# Designing a minibinder against YtrA

How can a small helical protein grip a surface where oily side chains, charges and exposed backbone lie side by side? This site on the bacterial HTH-type transcriptional repressor YtrA has all three, so a binder must cover nonpolar groups while leaving polar ones suitable partners.

Target sequence: MIIINDRSPIPIYRQIVEALRREIFSGVYEPDSRFPSIRELSAELKVNPATISKAFQELESDNLIYFKRGQGAFVTPQNEDKVLKQIKIEIMRKIEEIVKNSVTMGLSRAHLKNIFETVLDNQEVK

Starting binder, 66 residues: MTLAEQFAEIAESVMEEMSPEQREAFAELYHNQVAPLIPKAGEMSEGEEDEALMEFYRELQAILAQ

Folding the sequences together gives this model.
Amino acid sequence: MIIINDRSPIPIYRQIVEALRREIFSGVYEPDSRFPSIRELSAELKVNPATISKAFQELESDNLIYFKRGQGAFVTPQNEDKVLKQIKIEIMRKIEEIVKNSVTMGLSRAHLKNIFETVLDNQEVK
Amino acid sequence: MTLAEQFAEIAESVMEEMSPEQREAFAELYHNQVAPLIPKAGEMSEGEEDEALMEFYRELQAILAQ
């Protein structure tokens, strides 16, 4: 789910591009599969079609989507190194939110370390 | 939202920025690319609509860069 923050200094079209980039790299869309239409995204995100068109242009410029004549936009396959790099960026972002919220809730550094270590142990991560 | 409405929203997003010369080029673009598609909108797939919208958007950017 893409969430737009009107209070962010980041322009709305940039927020959309980054969210879609994250979805592409995280595997939400199969390579070479049909990408959502301008109509679908405009309706889902409640933004002007021009904003979606601008986002599509940027995604195409970054080789994340491509167009087939008469068929619209499709997801461009990404190499493993680029996918892993984007996954790490996304995971870092999520962890930062958890840490900020946890500190606000009164958890200490020690609490957080213990929680992360317990989760890693339960999943048998080395 | 209809295809006609999508074209209109894209056009409105930039129209106030245009010089008289750019508005003349825009009017020509609209009549050549948009007007012929409106009667055919019910026959177009979403992919065909997106292709037309992206072509229109790109041409509009070219006009604004003049």

Structures and outcomes here are model predictions, and experiments might show something different.

At the start, the binder's first helix lies against target R39, N48, P49 and A50. Its third helix runs from target S37, I38 and the loop around G70 to the helix bearing target S53, Q57 and E60. Each step alters the current lead, the best design so far, and is compared with it. Replacements always refer to the binder, and target residues are labelled as such.

## Step 1: R58->Y/Q61->R

Q: What does R58->Y/Q61->R do in the third helix?

A: Predicted binding is reduced, so the starting design stays. Y58 touches target Q57 and hydrogen-bonds to target E60, where R58 made a salt bridge. R61 keeps the hydrogen bond that Q61 made to target Q57. Weaker pairing with the glutamate is a possible cause, though the replacements are not tested separately.

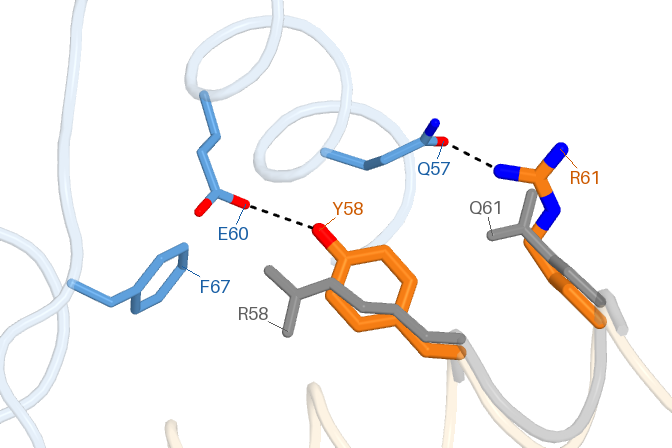
R58->Y/Q61->R near target Q57, E60 and F67, with old side chains gray, new ones orange and target residues blue. Dashes in these pictures mark polar contacts in a single prediction; the text follows the consensus of the predictions, so the two can differ.

## Step 2: L53->F/R58->Q

Q: How does L53->F/R58->Q, in the same helix, fare?

A: The predicted effect is strongly negative, and the pair is dropped. F53 rests against target I38 as leucine did, but neutral Q58 gives up the salt bridge to target E60 and finds no lasting partner. Binder M1 also leaves target P49. The contacts point toward position 58 without proving it responsible.

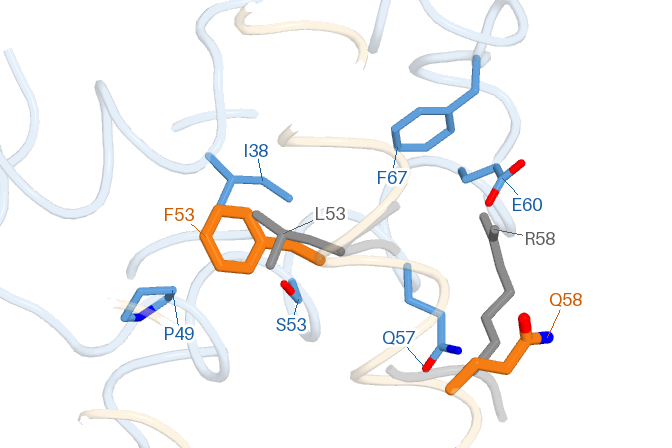
L53->F/R58->Q with target I38, Q57, E60 and neighbors.

## Step 3: L3->E/E46->S

Q: What follows from L3->E/E46->S?

A: This pair is predicted to be severely damaging and is discarded. Originally L3, in the first helix, grazes target R39, while E46, at the start of the third, lies against target S37. The variant cannot be placed reliably on the target, so there are no new contacts to explain the loss.

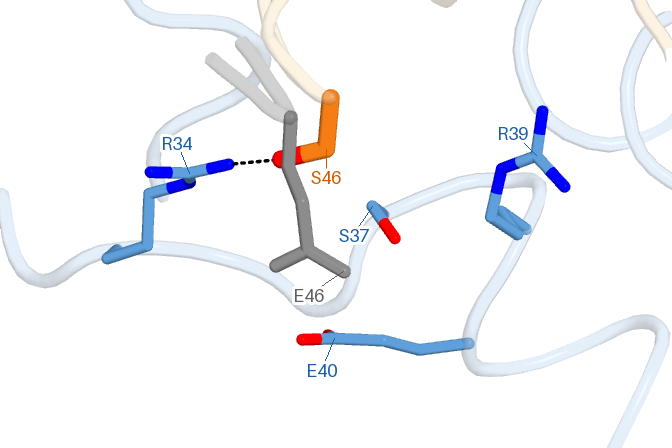
E46->S with target R34, S37, R39 and E40.

## Step 4: E49->R/Y57->R

Q: What do two arginines, E49->R/Y57->R, bring to the third helix?

A: Predicted binding is reduced, and neither is kept. E49 formed a salt bridge with target R39, whereas R49 puts two positive charges together. R57 retains the tyrosine's contacts with target S53, K54 and Q57, adding hydrogen bonds to target S53 and the target A50 backbone. Repulsion at position 49 is the likelier problem.

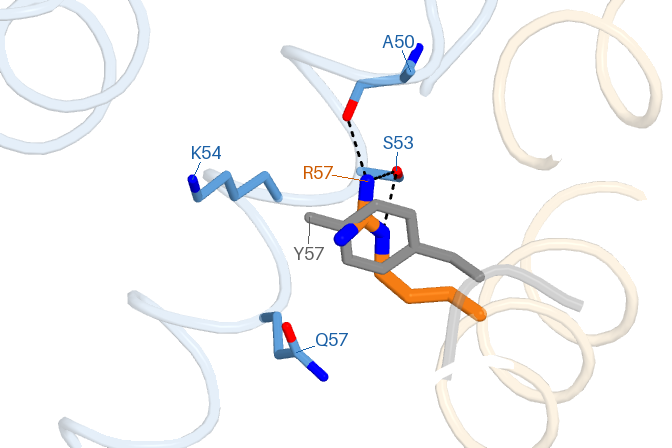
Y57->R with target A50, S53, K54 and Q57.

## Step 5: E46->D/G47->A

Q: What happens with E46->D/G47->A at the start of the third helix?

A: Predicted binding is sharply reduced, and the current lead stands. No dependable bound arrangement emerges. G47 sat lightly against target R34 and G70 through G72, where an added methyl group might crowd the backbone. That is conjecture, since the neighboring acid is shortened too.

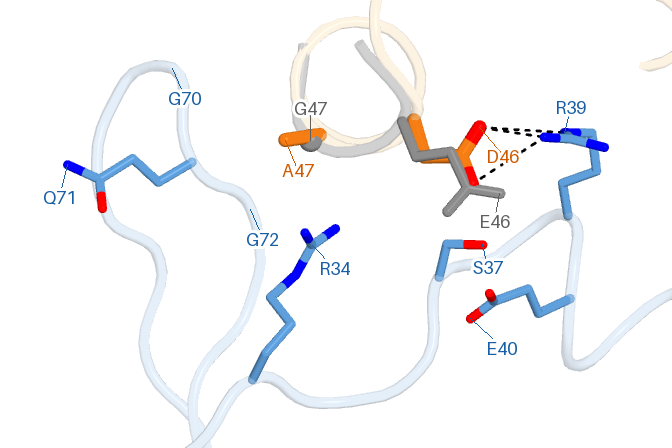
E46->D/G47->A with target R34, S37, G70, G72 and neighbors.

## Step 6: Q6->M/E48->Q

Q: What is the effect of Q6->M/E48->Q?

A: Predicted binding is improved, and this design becomes the current lead. In the first helix, M6 keeps the glutamine's contacts with target R39 and P49 and also reaches target I38. A flexible, nonpolar side chain plausibly suits that patch. Q48 sheds a charge while staying against target G70. Binder E46 gains a salt bridge to target R34 and a hydrogen bond to target S37. Either replacement could be responsible.

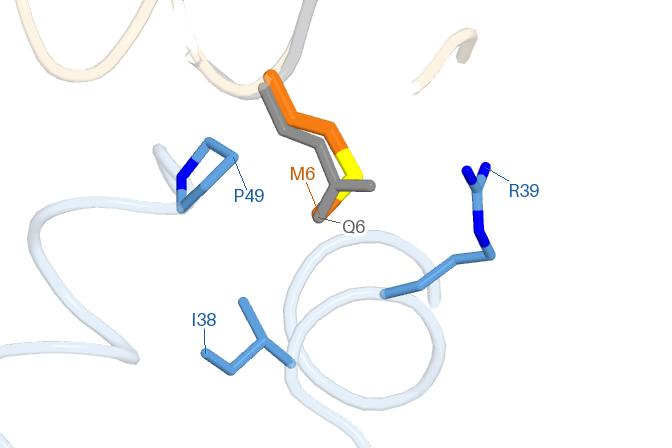
Q6->M with target I38, R39 and P49.

## Step 7: I10->L/E46->D

Q: How do the conservative replacements I10->L/E46->D compare?

A: Their predicted effect is negative, so both are set aside. L10 meets target P49 and A50 just as isoleucine did. The shorter D46 still hydrogen-bonds to target S37 but loses the salt bridge to target R34. Lost reach or the different branching of leucine could matter, and the contacts do not decide between them.

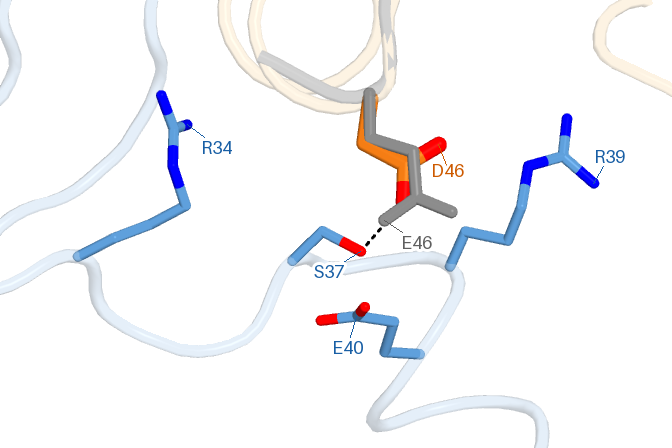
E46->D with target R34, S37, R39 and E40.

## Step 8: S45->K/E46->T

Q: What comes of S45->K/E46->T, where a loop enters the third helix?

A: The pair is predicted to be damaging and is not adopted. K45 loses the serine's faint contact with target G70. T46 only brushes target S37, giving up both the hydrogen bond there and the salt bridge to target R34. A short, uncharged side chain may engage this polar patch poorly.

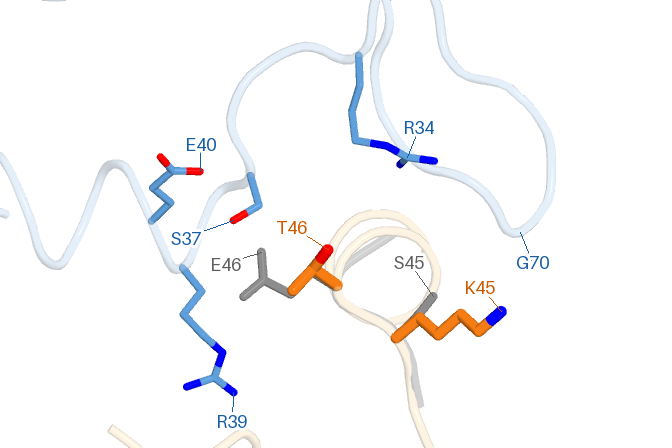
S45->K/E46->T with target R34, S37, R39, E40 and G70.

## Step 9: L3->A/R58->M

Q: What does L3->A/R58->M change?

A: Predicted binding is reduced, leaving the current lead in place. A3, like leucine, merely skims target R39. M58 is long but uncharged, and trades the salt bridge with target E60 for a glancing contact with target Q57. That probably matters more, although contacts shift elsewhere too: target R34 now pairs with binder D50 instead of E46.

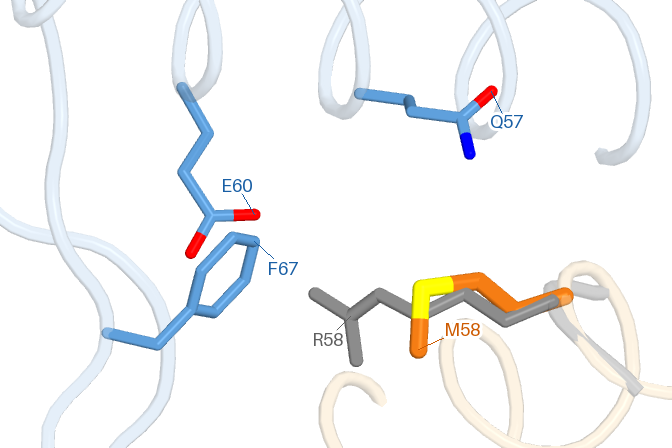
R58->M with target Q57, E60 and F67.

## Step 10: S13->M/Q48->L

Q: How does the more hydrophobic pair S13->M/Q48->L perform?

A: The predicted effect is negative, and the pair is dropped. In the first helix, M13 settles against target N48 and A50, which serine hardly reached. L48 touches target G70 as glutamine did. The contacts do not explain the decline, a reminder that more contact need not make a better design.

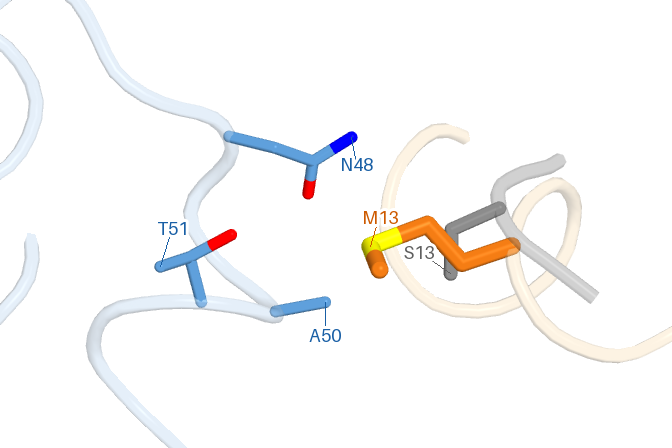
S13->M with target N48, A50 and T51.

## Step 11: E46->W/Y57->F

Q: What about E46->W/Y57->F in the third helix?

A: Predicted binding is greatly reduced, and neither replacement is retained. The variant has no trustworthy placement on the target. Tryptophan puts a bulky ring where glutamate bonded to target R34 and S37, while phenylalanine removes a hydroxyl near target S53 and K54. The first is the more drastic change, but their effects cannot be separated.

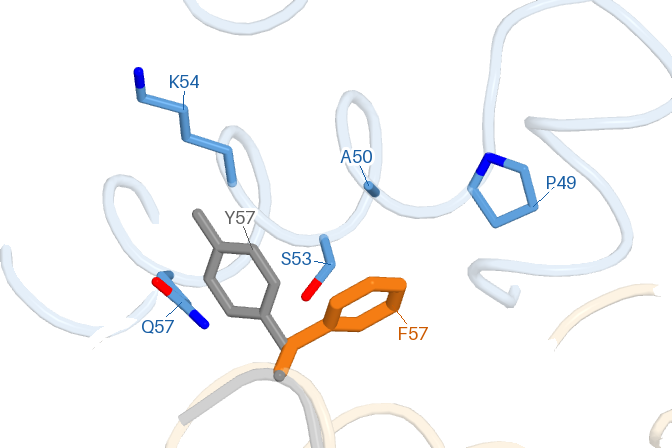
Y57->F with target P49, A50, S53, K54 and Q57.

## Step 12: D50->A/Y57->R

Q: Where does D50->A/Y57->R leave the design?

A: Predicted binding is essentially unchanged, so the current lead stays. Binder A50 still touches target I38 but loses the aspartate's hydrogen bond to that residue's backbone and its contact with target S37. R57 again hydrogen-bonds to target S53 and the target A50 backbone, perhaps compensating. Its acceptance here supports blaming E49->R in step 4.

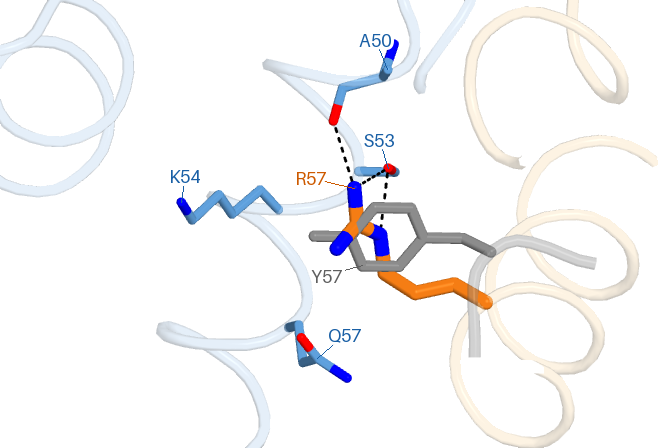
Y57->R with target A50, S53, K54 and Q57.

## Step 13: E9->M/F26->A

Q: What results from E9->M/F26->A, in the first and second helices?

A: The pair is predicted to be advantageous and joins the current lead. E9 touched target P49 and had a backbone hydrogen bond with target N48. M9 lies against both, plausibly offering better nonpolar cover. Position 26 has no persistent target contact in either form, but could act through the fold. Binder G47 gains a backbone hydrogen bond with target G72, while binder E46 loses its salt bridge to target R34, which therefore seems dispensable.

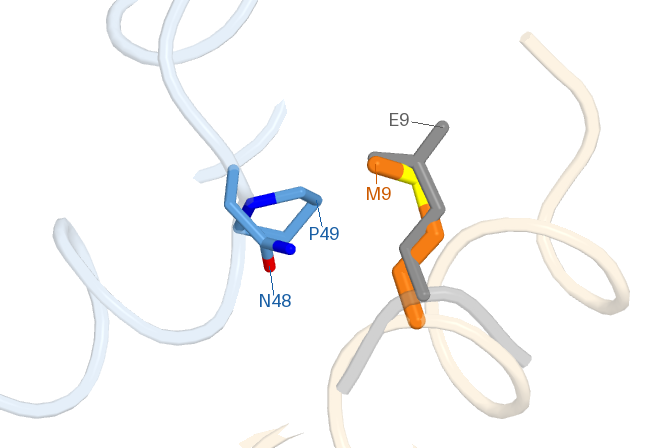
E9->M with target N48 and P49.

## Step 14: E46->D/L53->Y

Q: How does the third helix respond to E46->D/L53->Y?

A: The pair is predicted to be tolerated, with no clear gain, and is not carried forward. D46 stays beside target S37 without hydrogen-bonding to it. Y53 keeps the leucine's contact with target I38 and adds a hydrogen bond to target R39, while binder G47 loses its bond to target G72. Gains and losses may cancel.

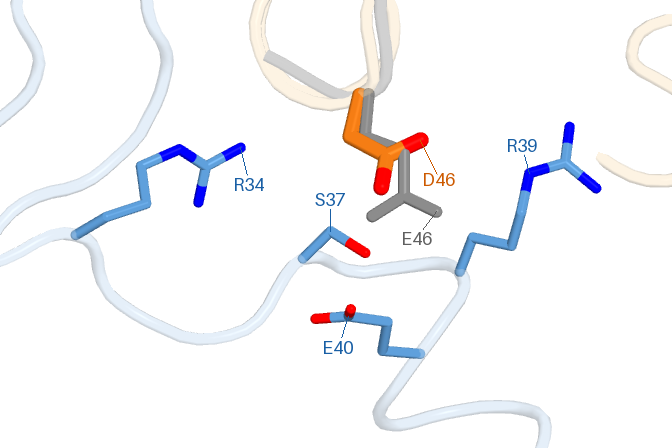
E46->D with target R34, S37, R39 and E40.

## Step 15: V34->A/E51->V

Q: What does V34->A/E51->V do?

A: Predicted binding is about the same, and the current lead holds. Position 34, in the second helix, stays off the interface. E51 lay against target R69 and hydrogen-bonded to the target G70 backbone, whereas V51 only skims target F67 through G72. Those glutamate contacts appear to be optional.

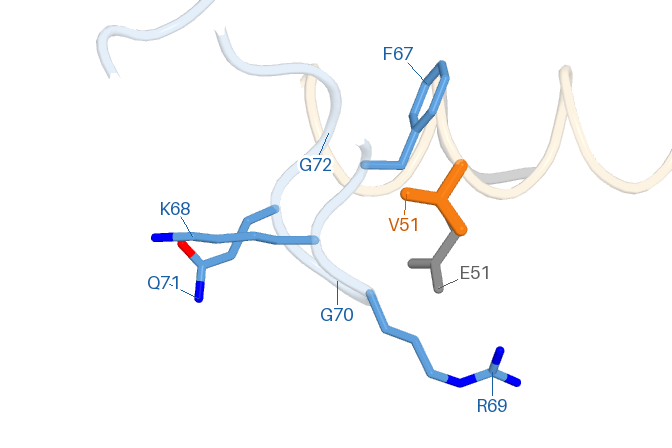
E51->V with target F67 through G72.

## Step 16: L3->N/R58->K

Q: What is the outcome of L3->N/R58->K?

A: The predicted effect is negative, so both are discarded. N3 grazes target R39 as leucine did. K58 preserves the salt bridge with target E60 and touches target Q57, but binder G47 loses its bond to target G72. Positive charge alone may not substitute for arginine's broad guanidinium group, although position 3 could also contribute.

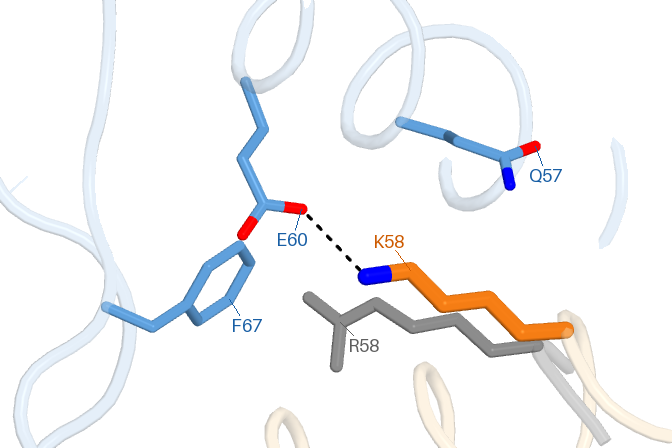
R58->K with target Q57, E60 and F67.

## Step 17: S19->N/E46->D

Q: How does S19->N/E46->D fare?

A: Predicted binding is effectively unchanged, and the pair is not taken up. Loop position 19 has no stable target contact before or after. D46 remains against target S37 and near the like charge of target E40, but lacks the hydrogen bond to the serine. That bond seems to add little here.

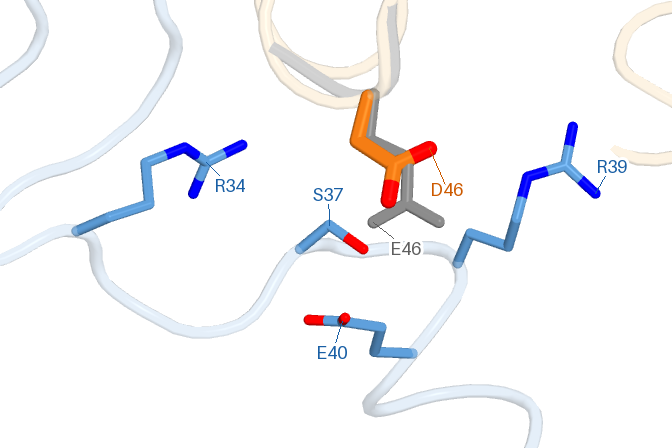
E46->D with target R34, S37, R39 and E40.

## Step 18: T2->Q/M54->Y

Q: What follows from T2->Q/M54->Y?

A: The predicted effect is neutral, so the current lead remains. Near the N-terminus, Q2 brushes target R39 as threonine did. In the third helix, Y54 keeps the methionine's contacts with target F56, Q57 and F67, loses target I38 and S53, and hydrogen-bonds to target E60. The new polar bond may offset the lost packing.

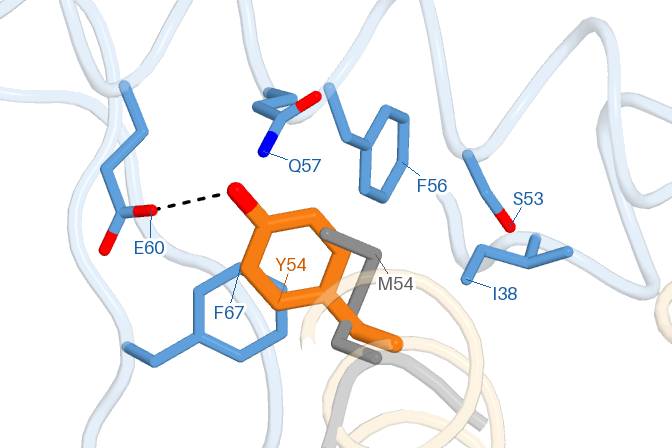
M54->Y with target I38, S53, F56, Q57, E60 and F67.

## Step 19: E46->D/L53->F

Q: What does E46->D/L53->F bring?

A: These replacements are predicted to be tolerated without clear benefit and are not kept. D46 retains the hydrogen bond to target S37, and F53 takes over the contact with target I38, though binder G47 loses its bond to target G72. Tolerance of F53 suggests that R58->Q was the main liability in step 2.

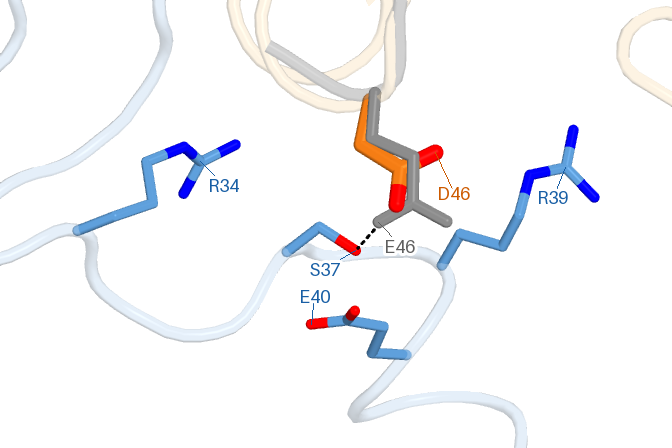
E46->D with target R34, S37, R39 and E40.

## The resulting design

The best design comes from step 13 and carries Q6->M/E9->M/F26->A/E48->Q. Its predicted binding is greatly improved over the start, and its interface is modelled with confidence.

Final binder: MTLAEMFAMIAESVMEEMSPEQREAAAELYHNQVAPLIPKAGEMSEGQEDEALMEFYRELQAILAQ

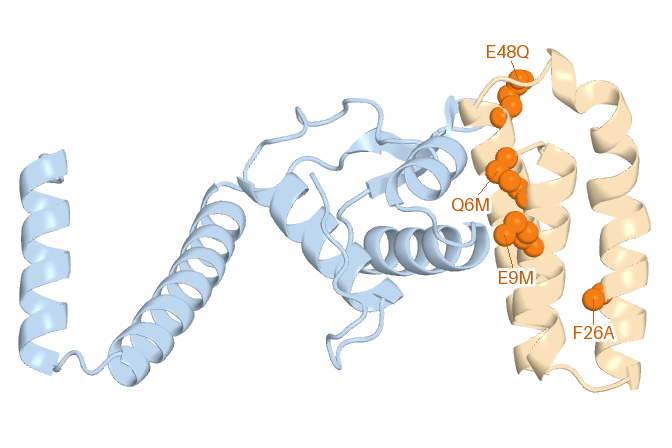
The final complex, with the target pale blue, the binder pale orange and side chains that differ from the start as orange spheres.

## What this target wants from a binder

The predictions favor nonpolar cover around target P49, supplied by binder M6, M9 and I10, though each methionine arrived with a second replacement. They also favor substantial hydrophobic or aromatic side chains at binder positions 53 and 54, facing target I38, F56 and F67. Leucine, phenylalanine or tyrosine can serve at 53, and methionine or tyrosine at 54.

Around this packing, the predictions favor binder R58 opposite target E60, E49 opposite target R39, and an acid at binder position 46 beside target S37. Aspartate at 46 is tolerated in the final background, though it never brings a gain. Binder G47 and Q48 are the preferred choices beside the target's G70 loop. There is more freedom at binder position 51, which accepts valine, and at 50 and 57, which accept alanine and arginine together.

The predictions argue against replacing R58, even with lysine, placing a positive charge at position 49, putting serine, threonine or tryptophan at 46, or enlarging G47. They also give no support to adding hydrophobic groups indiscriminately, as at 13 and 48. Each warning rests on paired replacements, so those that recur, at positions 46 and 58, carry the most weight.